# Fitting a nanobody to the helical face of a RelE/ParE toxin

The surface this nanobody covered was mostly helical, with a patch of aromatic and aliphatic side chains bordered by acidic and other polar ones. It belonged to a RelE/ParE family toxin from a type II toxin-antitoxin system of Duganella.

Target sequence: MFTVVIRPRAAADFEASYDYYARVASPSVAESFSNDFQSVCDLIASLPEIGSRRFAHLFPGKNLRSWSLHRFPVRVVYLVGRKQVEIVAVEHERREPLSASGEQENSRSGAPLRCRAMYAVGNV

Starting nanobody: EVQLVESGGGLVQAGGSLGLSCSASGLTSVILSMGWYRQAPGKQREFVARIFLNGITFYADTVKGRFTISRDNAKNTVYLQMNSLKPEDTAVYYCSSKDSGALTYWGQGTLVTVSS

All structures and binding effects here were computed, not measured, and may be mistaken. Residues are numbered sequentially along each chain, without an antibody numbering scheme.

At the start, the binder's CDR2 loop placed Phe52, Ile56 and Phe58 around target Phe14. Leu32 in CDR1 rested against target Tyr18 and Ala22, while Lys98 in CDR3 formed salt bridges with target Glu15 and Asp19. Each mutant was built from, and compared with, the best design so far, called the current lead.

## 1. I56L and L103Q

Together, I56L and L103Q raised predicted affinity, and this mutant became the current lead. Binder Leu56 still touched target Phe14, Phe37 and Gln38 but left Ser34, while position 103 had no lasting contact before or after. The nanobody shifted, adding a hydrogen bond from its Leu53 backbone to target Tyr18 and bringing its Phe58 against target Phe37. That reseating may explain the gain, which cannot be assigned to either mutation alone.

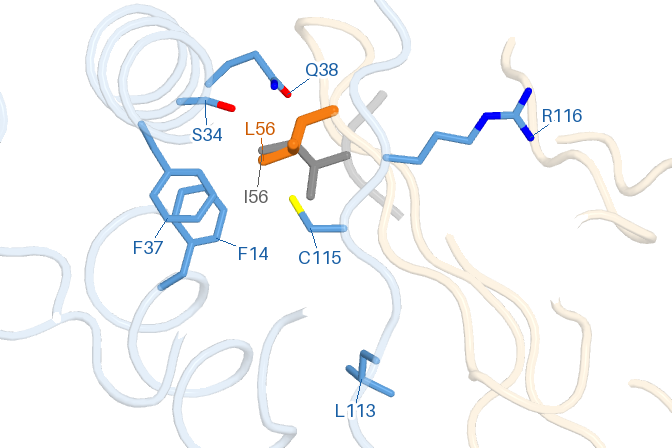
I56L, with the old side chain in gray, the new one in orange, and target residues including Phe14, Phe37 and Gln38 in blue. In every panel, a dashed line is a polar contact in that particular model; the discussion ignores those that don't recur across predictions.

## 2. F52L

With F52L, predicted affinity fell sharply. The binder's Phe52 had nestled against target Phe14, Glu15 and Tyr18, and the leucine mutant could not be placed reliably. Leucine is also hydrophobic, so the ring's size or flatness probably mattered.

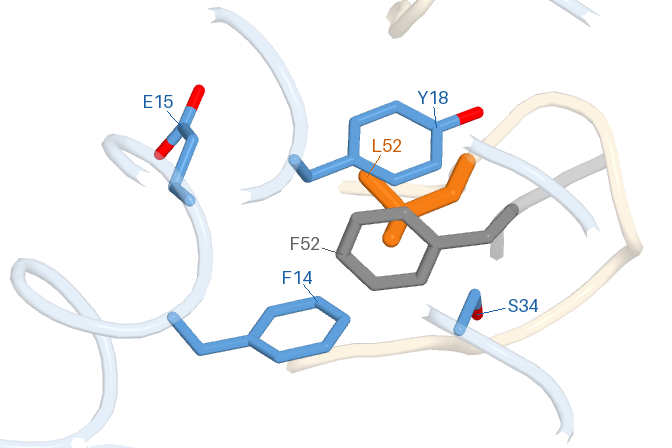
F52L beside target Phe14, Glu15 and Tyr18.

## 3. F52G

F52G ranked far lower than the current lead. No trustworthy complex emerged, and removing the side chain presumably left a gap beside target Phe14 and Tyr18.

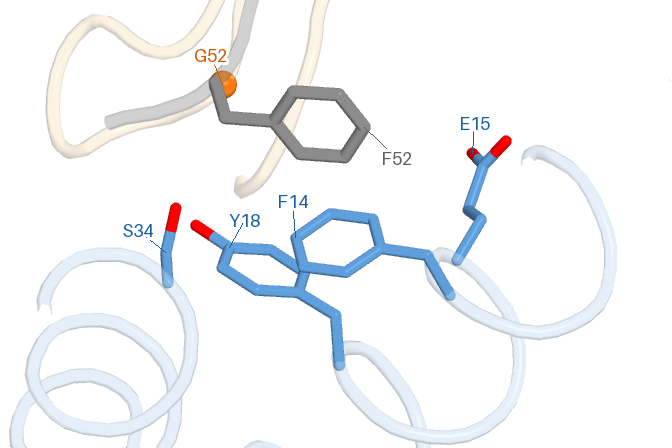
F52G laid onto the earlier design's pose, near target Phe14, Glu15 and Tyr18.

## 4. V30I and F52L

Pairing V30I with F52L gave a large predicted loss. Binder Val30 had touched target Pro27, but the mutant's position was too uncertain to show what isoleucine did there. F52L had already been costly alone, so this revealed little about V30I.

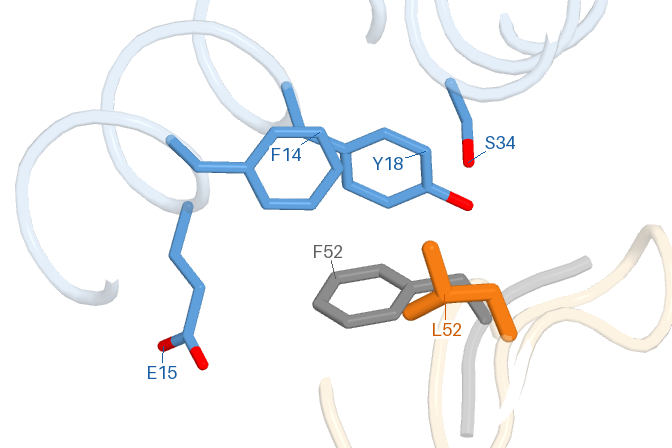
The pair's F52L mutation, with target Phe14, Glu15 and Tyr18.

## 5. S33F and R50P

The combination of S33F and R50P was expected to reduce affinity greatly. In the current lead, both binder residues held target Glu15, Ser33 through a hydrogen bond and Arg50 through a salt bridge. Neither new side chain can do the same for a carboxylate, which may be why no dependable binding arrangement was found.

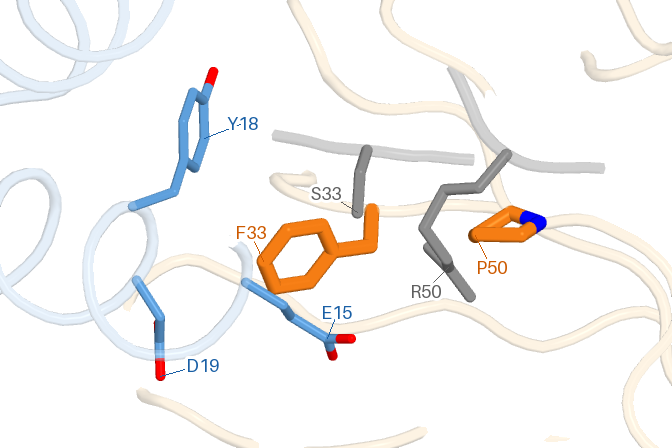
S33F and R50P near target Glu15, Tyr18 and Asp19.

## 6. S33Q and F52S

Predicted affinity was far lower with S33Q and F52S. The pair replaced a small hydrogen-bond partner of target Glu15 and removed the ring beside target Phe14 and Tyr18, leaving the pose uncertain. Losing the ring was a plausible cause, though the longer glutamine could have contributed.

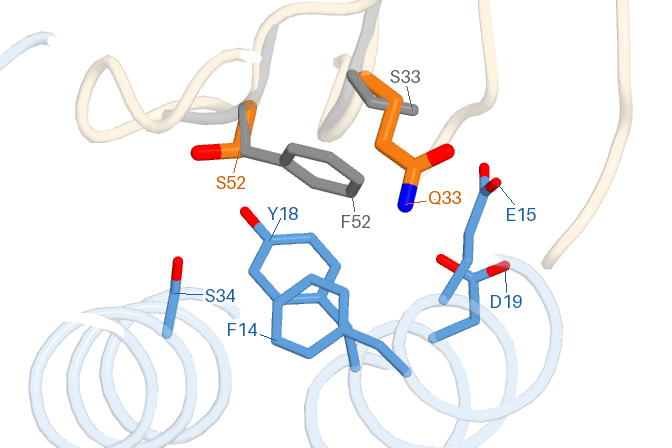
S33Q and F52S laid onto the earlier design's pose, with target Phe14, Glu15, Tyr18 and Asp19.

## 7. F52Y

F52Y left predicted affinity essentially unchanged and was not kept. Binder Tyr52 stayed against target Phe14 and Tyr18 and hydrogen-bonded to Glu15. However, the backbones of binder Leu32 and Leu53 lost their hydrogen bonds to target Tyr18. The ring seemed to preserve the fit, with gains and losses roughly cancelling.

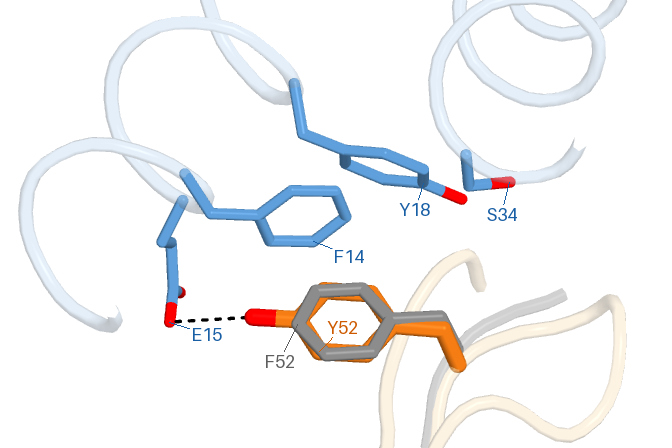
F52Y among target Phe14, Glu15 and Tyr18.

## 8. T57A

T57A brought a large predicted gain and joined the current lead. Binder Thr57 had touched target Met118 and formed a backbone-to-backbone hydrogen bond with Arg116. Ala57 bonded to the backbone of target Gly122 instead. The smaller side chain may have let the target's C-terminal strand lie along CDR2 in a more favorable register.

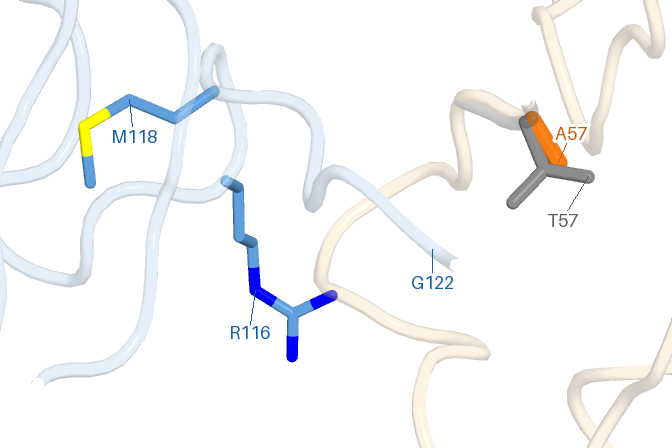
T57A with target Arg116, Met118 and Gly122.

## 9. R50N

Predicted affinity dropped steeply with R50N. Where binder Arg50 had made a salt bridge to target Glu15, the shorter, neutral asparagine only grazed it. The nanobody also moved, and its Leu32 backbone lost the hydrogen bond to target Tyr18. Reach and positive charge both appeared useful here.

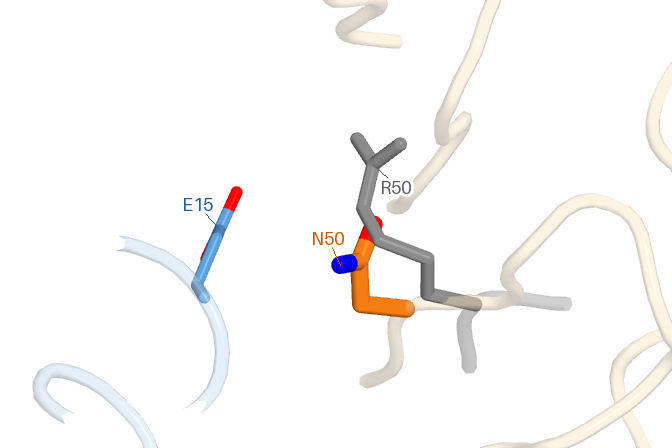
R50N opposite target Glu15.

## 10. F52I

The F52I mutant ranked far below the current lead. It had no convincing placement on the target. Like leucine, branched isoleucine probably could not reproduce the broad face that a ring offered to target Phe14 and Tyr18.

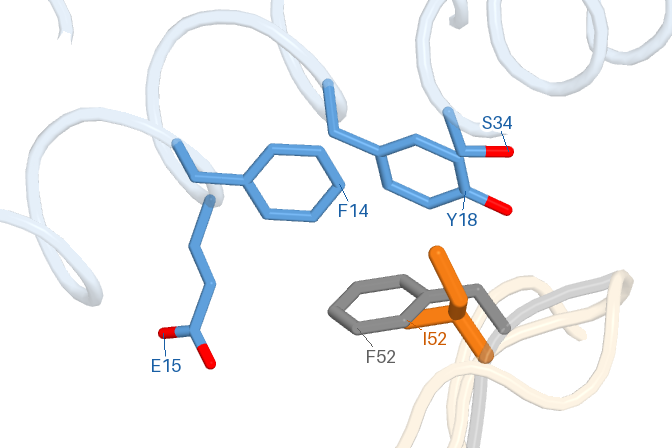
F52I next to target Phe14, Glu15 and Tyr18.

## 11. A102V

A102V was expected to enhance affinity and was carried forward. Ala102 in CDR3 had made no consistent contact, whereas valine reached target Asp19, presumably by adding bulk at the rim of the interface. Elsewhere, binder Leu53 met target Pro27, and binder Ala57 and Tyr59 engaged target Asn123.

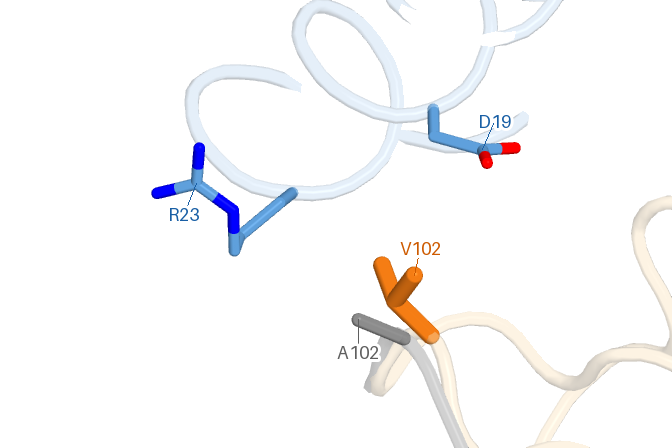
A102V near target Asp19 and Arg23.

## 12. N54L and F58Q

Introducing N54L with F58Q lowered predicted affinity dramatically. Binder Asn54 had hydrogen-bonded to target Ser34 and Asn35, while binder Phe58 sat among target Ile6, Ala11, Phe14, Phe37, Tyr119 and Val121. The mutant could not be positioned with confidence. A nonpolar group in the polar site and a polar group in the hydrophobic one were both likely mismatches, but their effects could not be separated.

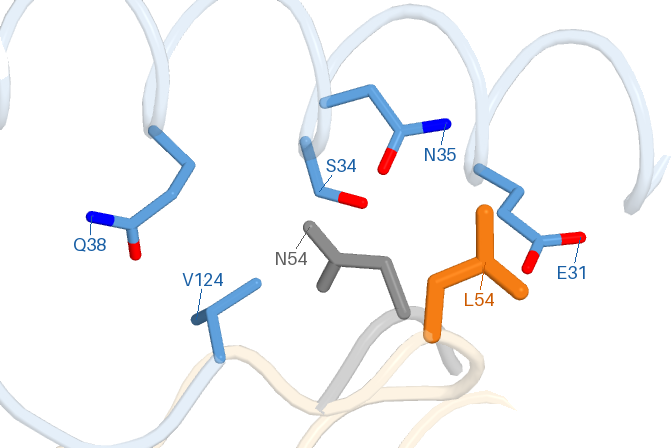
N54L laid onto the earlier design's pose, with target Glu31, Ser34, Asn35 and Gln38.

## 13. Y59H

Y59H produced a predicted loss. Binder Tyr59 had paired its backbone with that of target Ala120 and hydrogen-bonded to Asn123. In a shifted pose, His59 paired with target Arg114, and the bond between binder Ala57 and target Gly122 disappeared. Tyrosine may have helped keep the target's strand aligned.

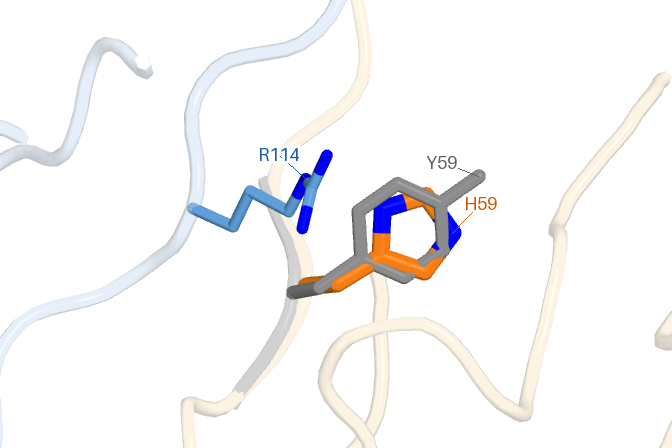
Y59H near target Arg114, with the old binder laid onto the new pose.

## 14. L32Q

With L32Q, predicted affinity was much lower. Binder Gln32 still touched target Tyr18 and Ala22, but it lost Pro27 and hydrogen-bonded to Tyr18 through its side chain instead of its backbone. The nanobody moved, taking its Val30 off target Pro27 too. This largely nonpolar patch probably suited an amide poorly.

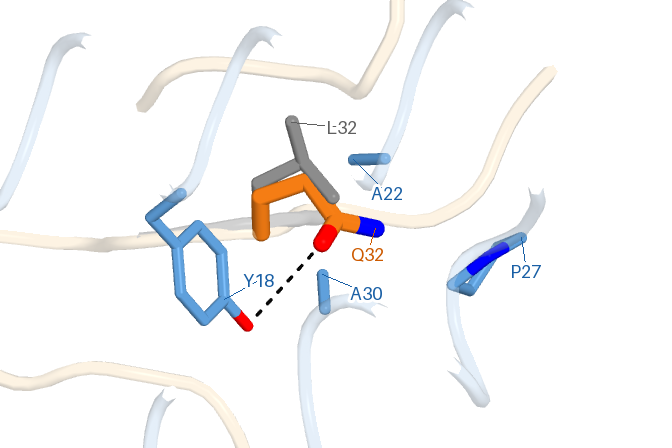
L32Q with target Tyr18, Ala22 and Pro27, the old binder laid onto the new pose.

## 15. L32I

L32I ranked about level with the current lead, so leucine stayed. Binder Ile32 kept leucine's contacts with target Tyr18, Ala22 and Pro27 and added Asp19, although binder Ala57 and Tyr59 lost interactions with target Asn123. The site apparently accepted either hydrophobic shape.

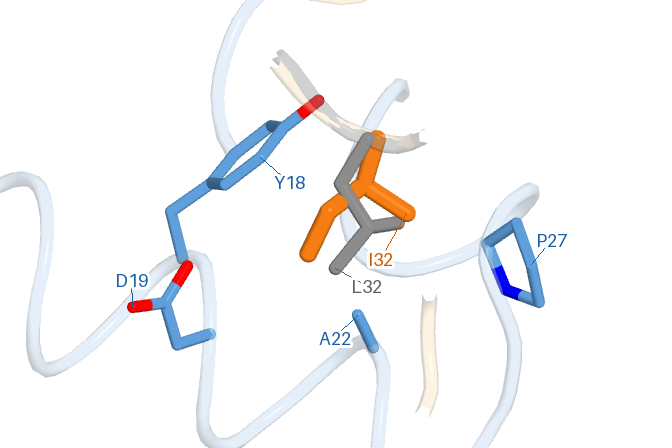
L32I beside target Tyr18, Asp19, Ala22 and Pro27.

## 16. V102G

V102G caused a large fall in predicted affinity. Glycine gave up valine's contact with target Asp19, the pose changed, and the interactions with target Pro27 and Asn123 that had arrived with valine were lost. Extra flexibility in CDR3 may have compounded the missing bulk.

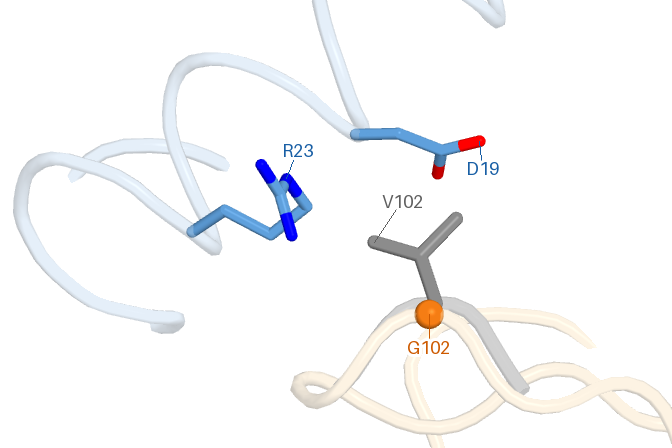
V102G near target Asp19 and Arg23.

## What this target wanted from a binder

The best design overall was mutant 11, carrying I56L, T57A, A102V and L103Q. It ranked far higher than the starting nanobody, and its interface was predicted with confidence.

Final sequence: EVQLVESGGGLVQAGGSLGLSCSASGLTSVILSMGWYRQAPGKQREFVARIFLNGLAFYADTVKGRFTISRDNAKNTVYLQMNSLKPEDTAVYYCSSKDSGVQTYWGQGTLVTVSS

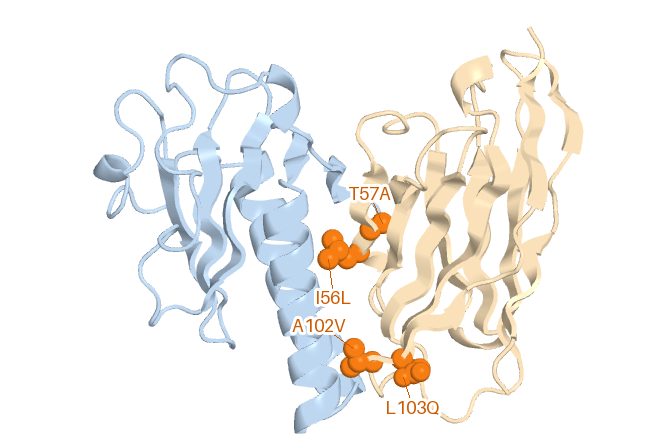
The final complex, with the target in pale blue, the binder in pale orange and the side chains that differ from the start as orange spheres.

The predictions favored a hydrophobic center over target Phe14 and Tyr18. The clearest preference was an aromatic ring at binder position 52, either phenylalanine or tyrosine, flanked by leucine or isoleucine at 32. Binder Leu56 and Phe58 completed this center, though neither position was varied alone.

Around it, the favored designs matched the target's polar groups. Binder Arg50 paired with target Glu15, supported by binder Ser33 and Lys98, and binder Asn54 hydrogen-bonded to target Ser34 and Asn35. Of these, only Arg50 was tested in isolation. At the edges, the predictions preferred binder Ala57 and Tyr59 along the target's C-terminal strand, and binder Val102 against target Asp19.

The changes they argued against were a non-aromatic residue at binder position 52, a short neutral one at 50, glutamine at 32, a return to threonine at 57, histidine at 59 and glycine at 102.